# Nanobody design against a mixed polar and nonpolar site on MADC

This site asks a binder to handle two kinds of chemistry at once: a helical face rich in charged and polar side chains, and neighbouring strands and loops that bear nonpolar ones. Covering nonpolar surface is generally favourable, while taking water away from a charge is costly unless a partner replaces it. The target is the malonyl-S-ACP:biotin-protein carboxyltransferase MADC of Malonomonas rubra, and the binder is a 124-residue nanobody.

Target sequence: AKWTELQDKSFLEATARERAVGIVDEGTFTEFCGPFDKIYSPHLPLMGEAIEYDDGLVAGVGKIGKKPIFVISQEGRFIGGSIGEVSGAKMVKTIQLASDLYEEMVSEKPDLPEEMRPAVVISFETGGVRLHEANAGLLAHAEVMDQIQNCRGRVPIISLIGSRVGCFGGMGFVAAATDVIIMSQFGRLGLTGPEVIEQEMGKDEFDASDRALVYRTTGGKHKYIIGDCNYLAADSIRSFRETTTAVLQKPMEEIETFRRIGSMEKIKEQIELVKLSVSLKPKDSMDVWAHAGNENPESLINMTLDEFLAQAKRLKA

Starting nanobody: EVQLVESGGGVVQPGRSLRLSCAASGFTFSSYYMHWVRQAPGKGLEWIGYIYHSGKTFYNPSLKSLVTISRDDSTNTLYLQMNSLRAEDTAIYYCAKGTPLYEALTKGRSFDYWGKGTLVTVSS

Computed backbone of the complex, before any changes:
């Protein structure tokens, strides 16, 4: 489909490739090791041994304005978006290339303008690790986390969550480690389960075994209200692209302030919300919203995106 | 102008080790990734591996256990250490300057300059 037609396409319904192409400027996307690239792909020397075929993950580089944008886009229609050996290696290497480009650029020009700083955009769509490749998938999660850490302060990483499968398993933790999380109301994020919080805080302060709380708290509107994601976009490639563009115009030091993990105050806030949710024994997110001061939580479900954002800002105040 | 001069080739017996050097000039050596490539008689080019300015390396999987690439940015020198040499390692060995990364990724050219090569012959 033409790039301009992609802009109006539902982010939920789009393929991984449509999302990747549509997020960057028209005509700028170069895909790494696509389904027709083999041993002779010009990207093989730069991508290394890990990339010989698609494996359900689209990776490449494009631009937004002057800014190089490395895109990683998972395809849920391929084995549920599960992470295997090849897709894991593609993800790790794509993030590494972004930091390598940053290092090359600053070595040539130490006062690199912010408008030229490379960035990474990850469109998640995964249920987790692929069972028949589990060891390689788990290693890939650790390697992705290493590359995210290597990018901190240098290369911003933006998470997009609005696809049909959502973002679950270890990739929820990966998304939480990125700088900014943008969700649509249809996005689902199995973020930082109680187990991650329990590891940081100790079991006596937080019991990760409360499955009812974890089960009911994945939707984009709820995640925005409780601060698990930073921005809420409409369900279109255009809305995700415009939100991403706006975030990336900010200086790197401001982008870092959006990072979800690494603040003890934020962790304590999440613990209090979990405790509240358990004590209310809620059936869904509307019970939590009512307790947080929204007198008509059913109306939040039916609101337009703009109306929801206005009301949500009041609730978070 | 970019110049790359390989050295250290020659005749060597099977099972022995050899270290090749590549002297670089005409560009900011420390800013670019560097490659080793070889061509055996009657065969096409075979990529050996690269090294980035960070020191991170990546190798052709079929050669990974046999080679080590290193660089010395203070002398603008790239090295290839080869171990347990075999007759099939007989080739002309080239060092090559990586194309600036964004161009390499988007225009499909991994190398923009390379040297004349140095011949390694593995024979008894």
């Amino acid at each position: 489909a033409k790039w301009t037609e992609l802009q109006d396409k539902s982010f939920l319904e789009a393929t991984a490739r449509e999302r990747a192409v549509g997020i960057v400027d028209e005509g700028t996307f170069t895909e790494f090791c696509g389904p027709f690239d083999k041993i002779y792909s010009p990207h093989l020397p730069l991508m290394g041994e890990a990339i010989e075929y698609d494996d359900g993950l689209v990776a490449g580089v494009g631009k937004i304005g002057k800014k190089p944008i490395f895109v990683i886009s998972q395809e849920g229609r391929f084995i549920g978006g599960s992470i295997g050996e090849v897709s894991g290696a593609k993800m790790v290497k794509t993030i590494q290339l972004a930091s390598d480009l940053y290092e090359e650029m600053v070595s040539e020009k130490p006062d690199l303008p912010e408008e030229m700083r490379p960035a990474v955009v990850i469109s998640f769509e995964t249920g987790g690790v692929r069972l028949h490749e589990a060891n390689a998938g788990l290693l890939a999660h650790a390697e992705v986390m290493d590359q995210i850490q290597n990018c901190r302060g240098r290369v911003p990483i933006i998470s997009l969550i609005g696809s049909r499968v959502g973002c679950f398993g270890g990739m929820g933790f990966v998304a939480a480690a990125t700088d900014v999380i943008i969700m649509s109301q249809f996005g689902r994020l199995g973020l930082t389960g109680p187990e991650v919080i329990e590891q940081e805080m100790g079991k006596d302060e937080f019991d990760a075994s409360d499955r009812a709380l974890v089960y009911r708290t994945t939707g984009g509107k709820h995640k925005y209200i409780i601060g698990d994601c930073n921005y809420l976009a409409a369900d279109s490639i255009r809305s995700f692209r415009e939100t991403t563009t706006a975030v990336l115009q900010k200086p790197m030091e401001e982008i870092e302030t959006f990072r979800r993990i690494g603040s003890m105050e934020k962790i304590k806030e999440q613990i209090e919300l979990v405790k509240l949710s358990v004590s209310l024994k809620p059936k869904d997110s509307m019970d939590v919203w009512a307790h947080a001061g929204n007198e008509n939580p059913e109306s939040l479900i039916n609101m337009t995106l703009d109306e929801f954002l206005a009301q949500a800002k009041r609730l978070k105040a | 102008e970019v110049q790359l001069v390989e050295s250290g080739g020659g005749v060597v017996q099977p099972g022995r080790s050899l270290r090749l050097s590549c002297a670089a000039s005409g560009f900011t050596f420390s800013s670019y990734y560097m490659h080793w490539v070889r061509q055996a008689p009657g065969k096409g080019l075979e990529w050996i591996g690269y090294i980035y300015h960070s020191g991170k390396t990546f190798y052709n999987p079929s050669l990974k256990s046999l080679v080590t690439i290193s660089r010395d940015d203070s002398t603008n020198t790239l090295y290839l250490q080869m171990n347990s040499l075999r007759a099939e390692d007989t080739a002309i060995y080239y060092c090559a300057k990586g194309t600036p990364l964004y161009e390499a990724l988007t225009k499909g050219r991994s190398f923009d300059y390379w040297g004349k090569g140095t011949l390694v012959t593995v024979s008894s």

All structures and binding outcomes here are computational estimates, and none has been measured. Numbering is sequential along each chain and follows no antibody scheme. Residues belong to the binder unless marked as the target's. Each mutant is compared with the reference, the best design so far, which is initially the starting nanobody.

## The CDR loops and the helical face

K56→R in CDR2 with G98→R in CDR3 comes out far behind in the prediction. In the reference, K56 only grazes target Q96, and G98 has no consistent partner. The mutant cannot be placed reliably on the target, so its contacts do not show which arginine is responsible.

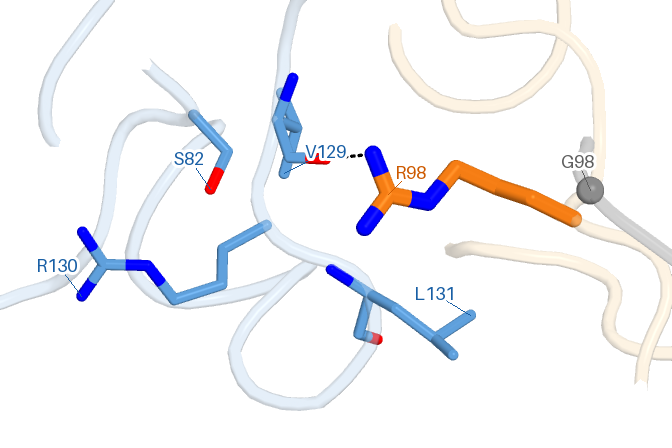
G98→R near target S82, V129, R130 and L131, with the old binder overlaid on the new pose, the old residue gray, the new one orange and the target's residues blue. Dashes in these pictures mark polar contacts in a single prediction; a bond that most other predictions lack is treated as absent in the text.

T28→R and S31→A, both in CDR1, come out ahead in the prediction and are carried forward. Alanine gives up the serine's hydrogen bonds to target S107 and E108. However, R28 reaches further than threonine, hydrogen bonding to the backbone of target S107 and lying against target E108, while Y32 settles onto target E104 and E108. A long, positive side chain plausibly suits this acidic stretch, though the two mutations share the credit.

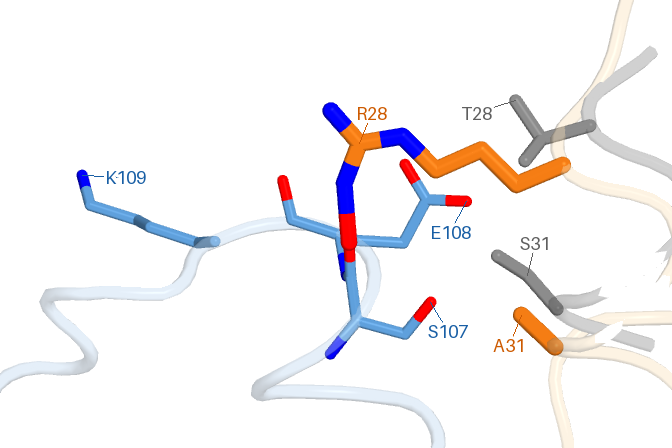
T28→R and S31→A beside target S107, E108 and K109.

Pairing K56→R with G98→S puts the mutant ahead in the prediction, making it the reference. Where lysine skimmed target Q96, arginine rests on it, donates a hydrogen bond and forms a salt bridge with target D100. These gains seem to outweigh the nearby positive charge of target K93. Y52 and H53 also gain hydrogen bonds to target E103, while S98 finds no lasting contact. This points to R98 as the likelier cause of the earlier loss.

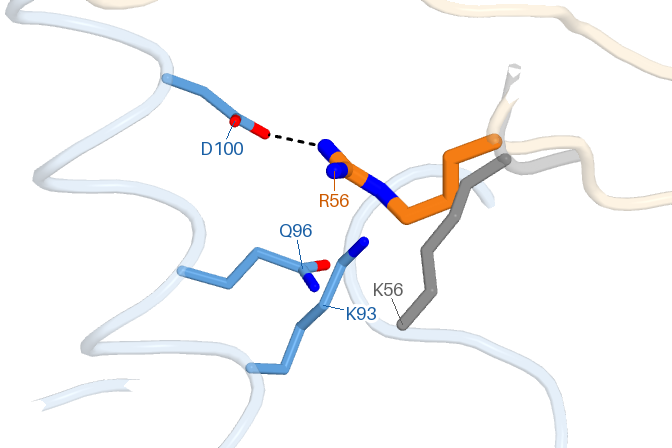
K56→R among target K93, Q96 and D100.

## CDR3 and the contacts along the helix

With L101→H and G108→W in CDR3, the design falls far behind in the prediction. Binder L101 normally nestles against target L97, D100 and L101, whereas G108 just brushes target P42. A polar ring may suit that largely nonpolar patch poorly, or tryptophan may not fit, but the mutant's pose is too uncertain to tell.

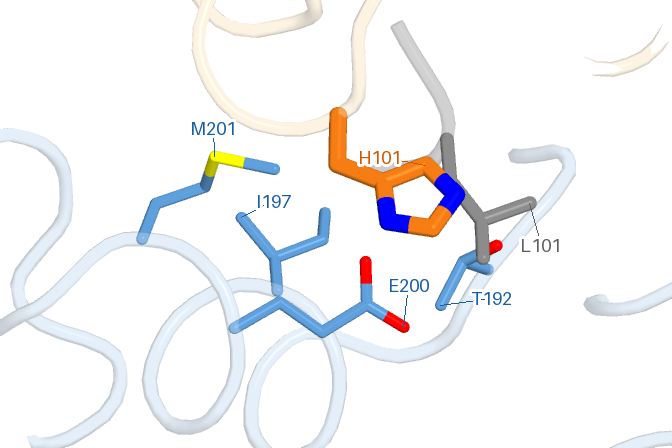
Binder L101→H near target T192, I197, E200 and M201, with the old binder overlaid on the new pose.

The combination of R28→T, A31→S and H53→Q lands far behind in the prediction. It restores the original CDR1, removing the arginine that meets target S107 and E108, and replaces the CDR2 histidine that hydrogen bonds to target E103. No dependable pose emerges. Disturbing two holds on the same helix may be the cause.

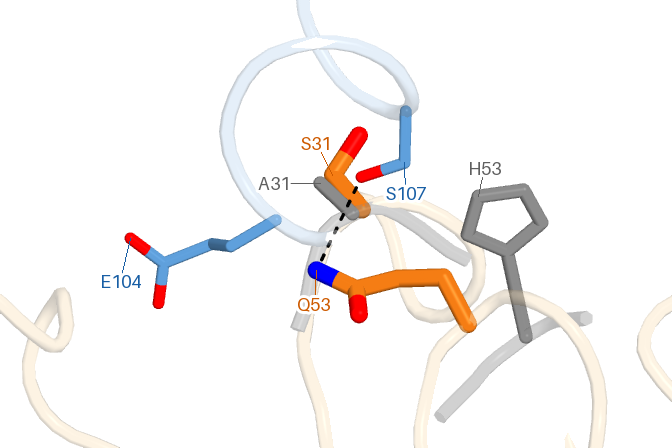
A31→S and H53→Q with target E104 and S107, the old binder overlaid on the new pose.

A31→S with H53→R comes out behind in the prediction. Locally both look attractive: serine regains its hydrogen bonds to target S107 and E108, and arginine turns the hydrogen bond to target E103 into a salt bridge. But the binder shifts, Y33 and Y52 lose their hydrogen bonds to target D100, and R28 no longer rests on target S107. The rearrangement may cost more than the new bonds return.

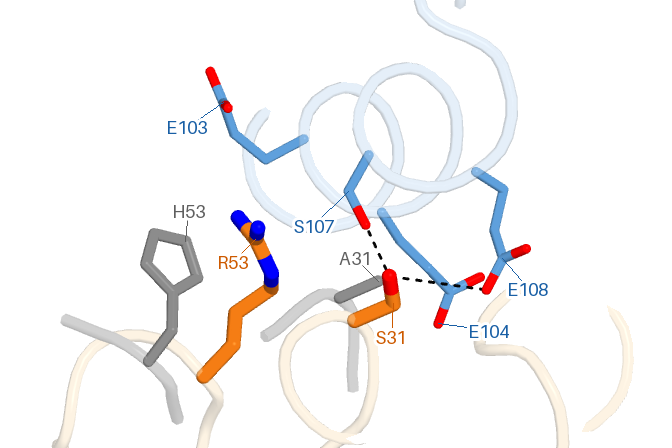
A31→S and H53→R beside target E103, E104, S107 and E108.

S98→G and S110→A, at the two ends of CDR3, move the design ahead in the prediction, and both are kept. S110 had only a glancing contact with target P42, and neither new residue engages the target consistently. The contacts do not explain the gain, although an effect on loop shape is possible.

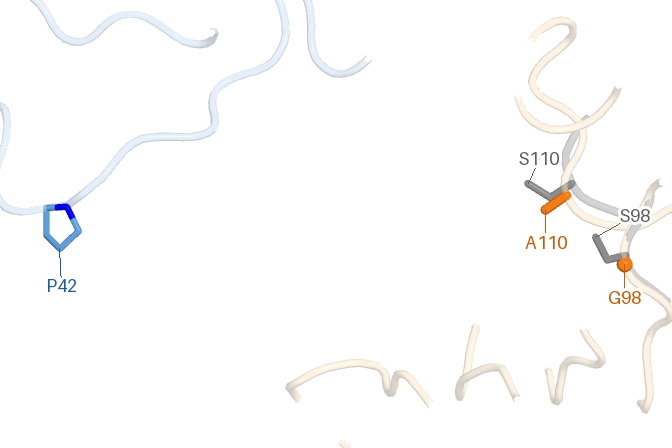
S98→G and S110→A, shown with target P42.

## CDR2 and neighbouring loop positions

A mutant carrying Y52→H, R56→L and L105→Y comes out far behind in the prediction. It replaces the tyrosine lying on target D100, the arginine bonded to target Q96 and D100, and the CDR3 leucine set against target F32 and F70. Leucine cannot reproduce arginine's polar bonds, but without a trustworthy pose the loss cannot be divided among the three.

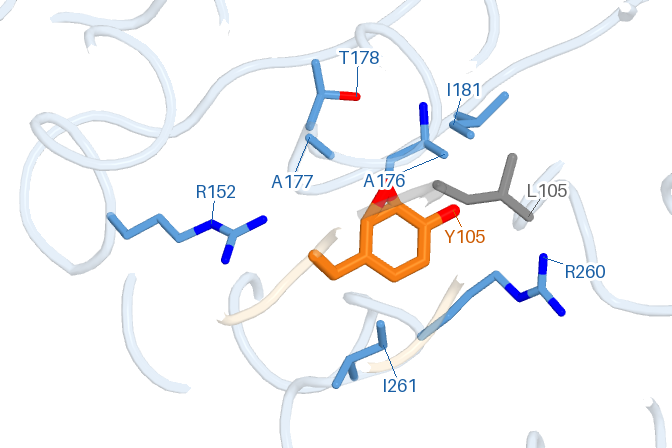
L105→Y near target R152, A176, T178, I181 and R260, with the old binder overlaid on the new pose.

Together, A31→S, Y50→N and F58→E finish slightly behind in the prediction. S31 again hydrogen bonds to target S107 and E108, and E58 in CDR2 forms a salt bridge with target K93 where phenylalanine had no regular partner. Position 50 makes no firm contact before or after. The binder shifts, but the new contacts offer no clear reason for the deficit.

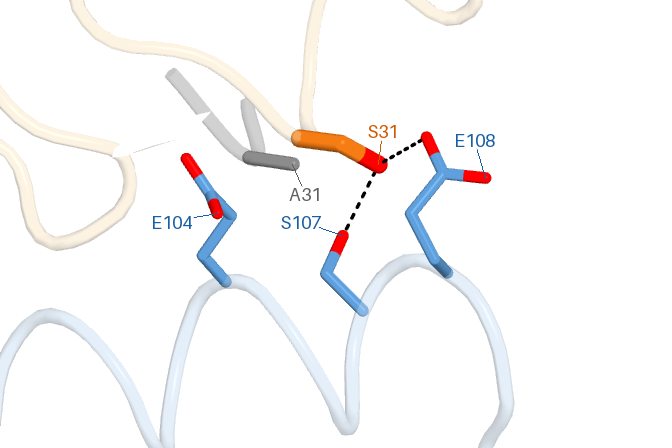
A31→S beside target E104, S107 and E108.

G98→H alone comes out about level in the prediction, so glycine stays. Histidine reaches target L46, and Y50 gains a hydrogen bond to the backbone of target P45, but R28 loses a salt bridge with target E108. These changes may cancel. Since a ring is tolerated here, the earlier trouble with arginine may reflect its charge or length.

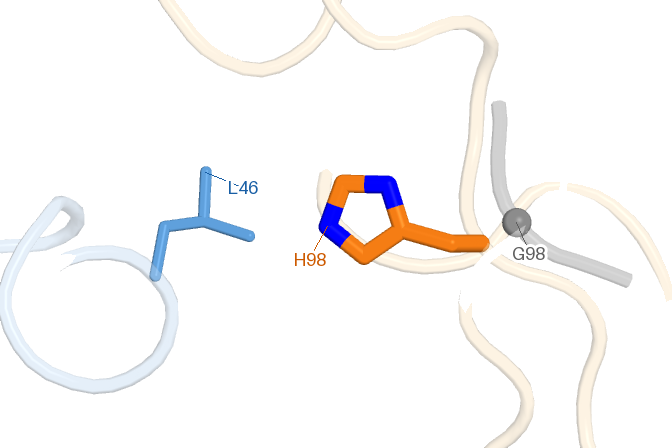
G98→H next to target L46.

On its own, F58→E comes out ahead in the prediction and joins the reference. An aromatic ring with no stable contact gives way to a carboxylate paired with target K93, and this salt bridge is the likely source of the gain. The slight loss when E58 appeared before therefore probably traces to Y50→N, A31→S or their combination.

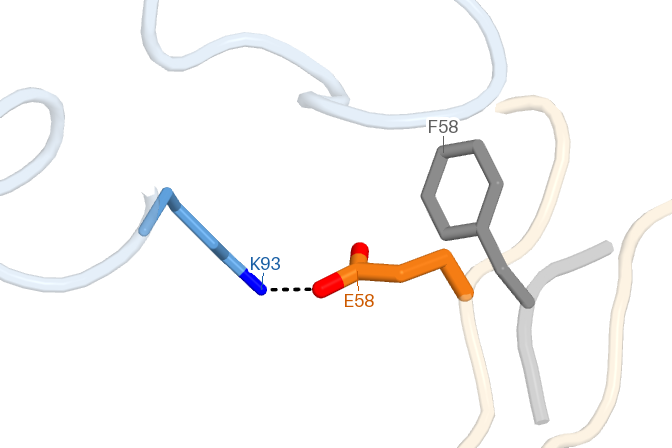
F58→E next to target K93.

## The CDR1 and CDR3 surfaces

Y32→K, Y102→D and G108→V leave the design far behind in the prediction. In the reference, Y32 lies on target E104 and hydrogen bonds to target E108, while Y102 covers target V61, K63, P68 and L101. A short, charged aspartate seems a poor match for that mostly nonpolar surface. The mutant has no reliable placement, however, and the other two mutations may contribute.

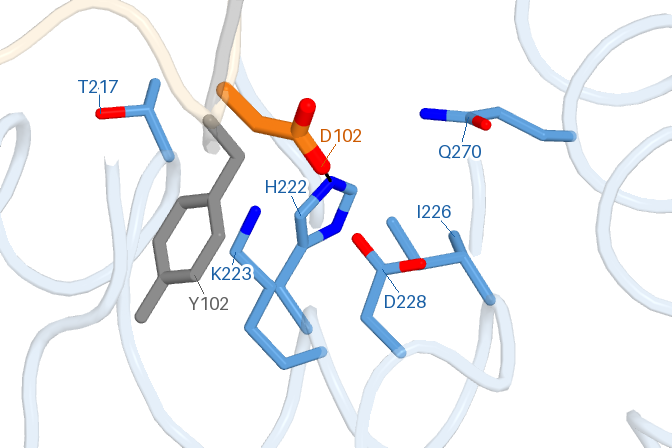
Y102→D near target T217, H222, K223, I226 and D228, with the old binder overlaid on the new pose.

Restoring two serines, A31→S and A110→S, makes little difference in the prediction, and the reference stands. S31 hydrogen bonds to target S107 and E108, and S110 to the backbone of target P42, where the alanines made little or no contact. Such bonds may merely replace bonds to water.

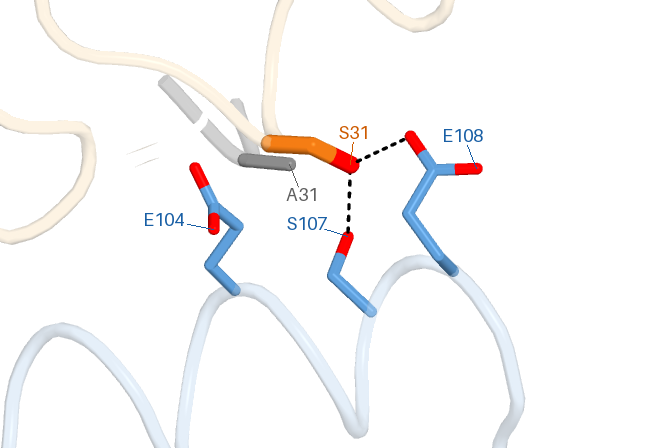
A31→S with target E104, S107 and E108.

A31→Y with Y102→E comes out far behind in the prediction. Y31 leans on target S107 and E108 and bonds to their backbone, but R28 loses its hold on target E108 and Y32 leaves target E104. E102 forms a salt bridge with target K63 in place of tyrosine's broad packing. Lost nonpolar coverage would fit both acidic substitutions at 102, though crowding in CDR1 could also matter.

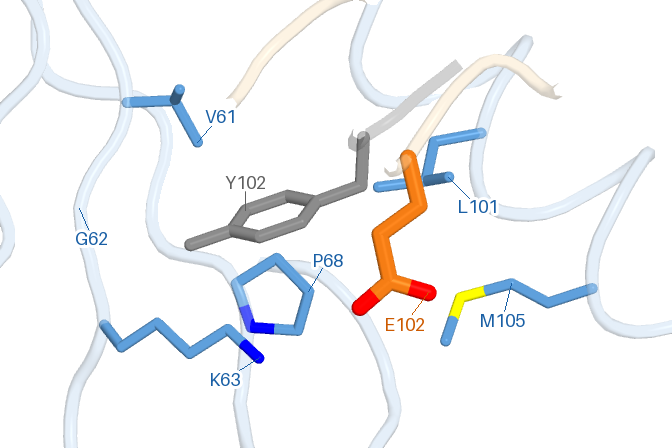
Y102→E among target V61, G62, K63, P68, L101 and M105.

## The interface as a whole

The best design carries T28→R, S31→A, K56→R, F58→E and S110→A. It comes out far ahead of the starting nanobody in the prediction, with a confidently modelled interface.

Final nanobody: EVQLVESGGGVVQPGRSLRLSCAASGFRFSAYYMHWVRQAPGKGLEWIGYIYHSGRTEYNPSLKSLVTISRDDSTNTLYLQMNSLRAEDTAIYYCAKGTPLYEALTKGRAFDYWGKGTLVTVSS

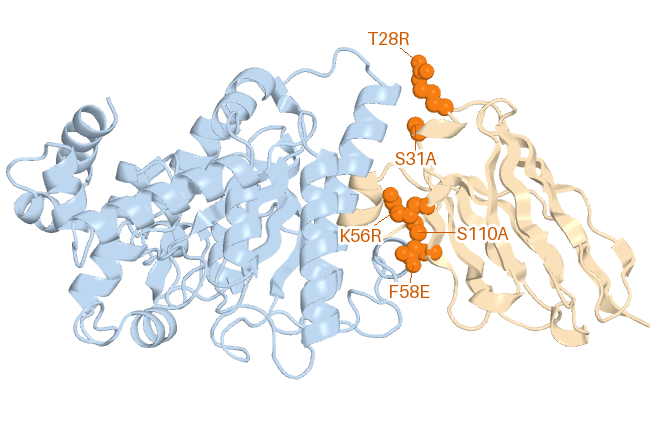
The final complex, with the target pale blue, the binder pale orange and side chains that differ from the start as orange spheres.

Along the helical face, the predictions favour complementary charges: R28 at target E108, R56 at target Q96 and D100, and E58 at target K93, the only one of these gains tested alone. Between them, they favour rings that can hydrogen bond, with Y32, Y33, Y52 and H53 covering target D100, E103, E104 and E108.

In CDR3, they favour nonpolar and aromatic side chains: binder L101 against target L97 and L101, Y102 across target V61, K63 and P68, and L105 against target F32 and F70. Every mutant that makes one of these three more polar falls far behind, although each also carries other mutations.

The predictions suggest caution with arginine at 53 or 98 and with tyrosine at 31, and they show no clear reward for extra serine hydrogen bonds at 31 and 110. A new salt bridge is favoured where it puts an underused position to work, and is best avoided where it displaces existing packing or hydrogen bonds.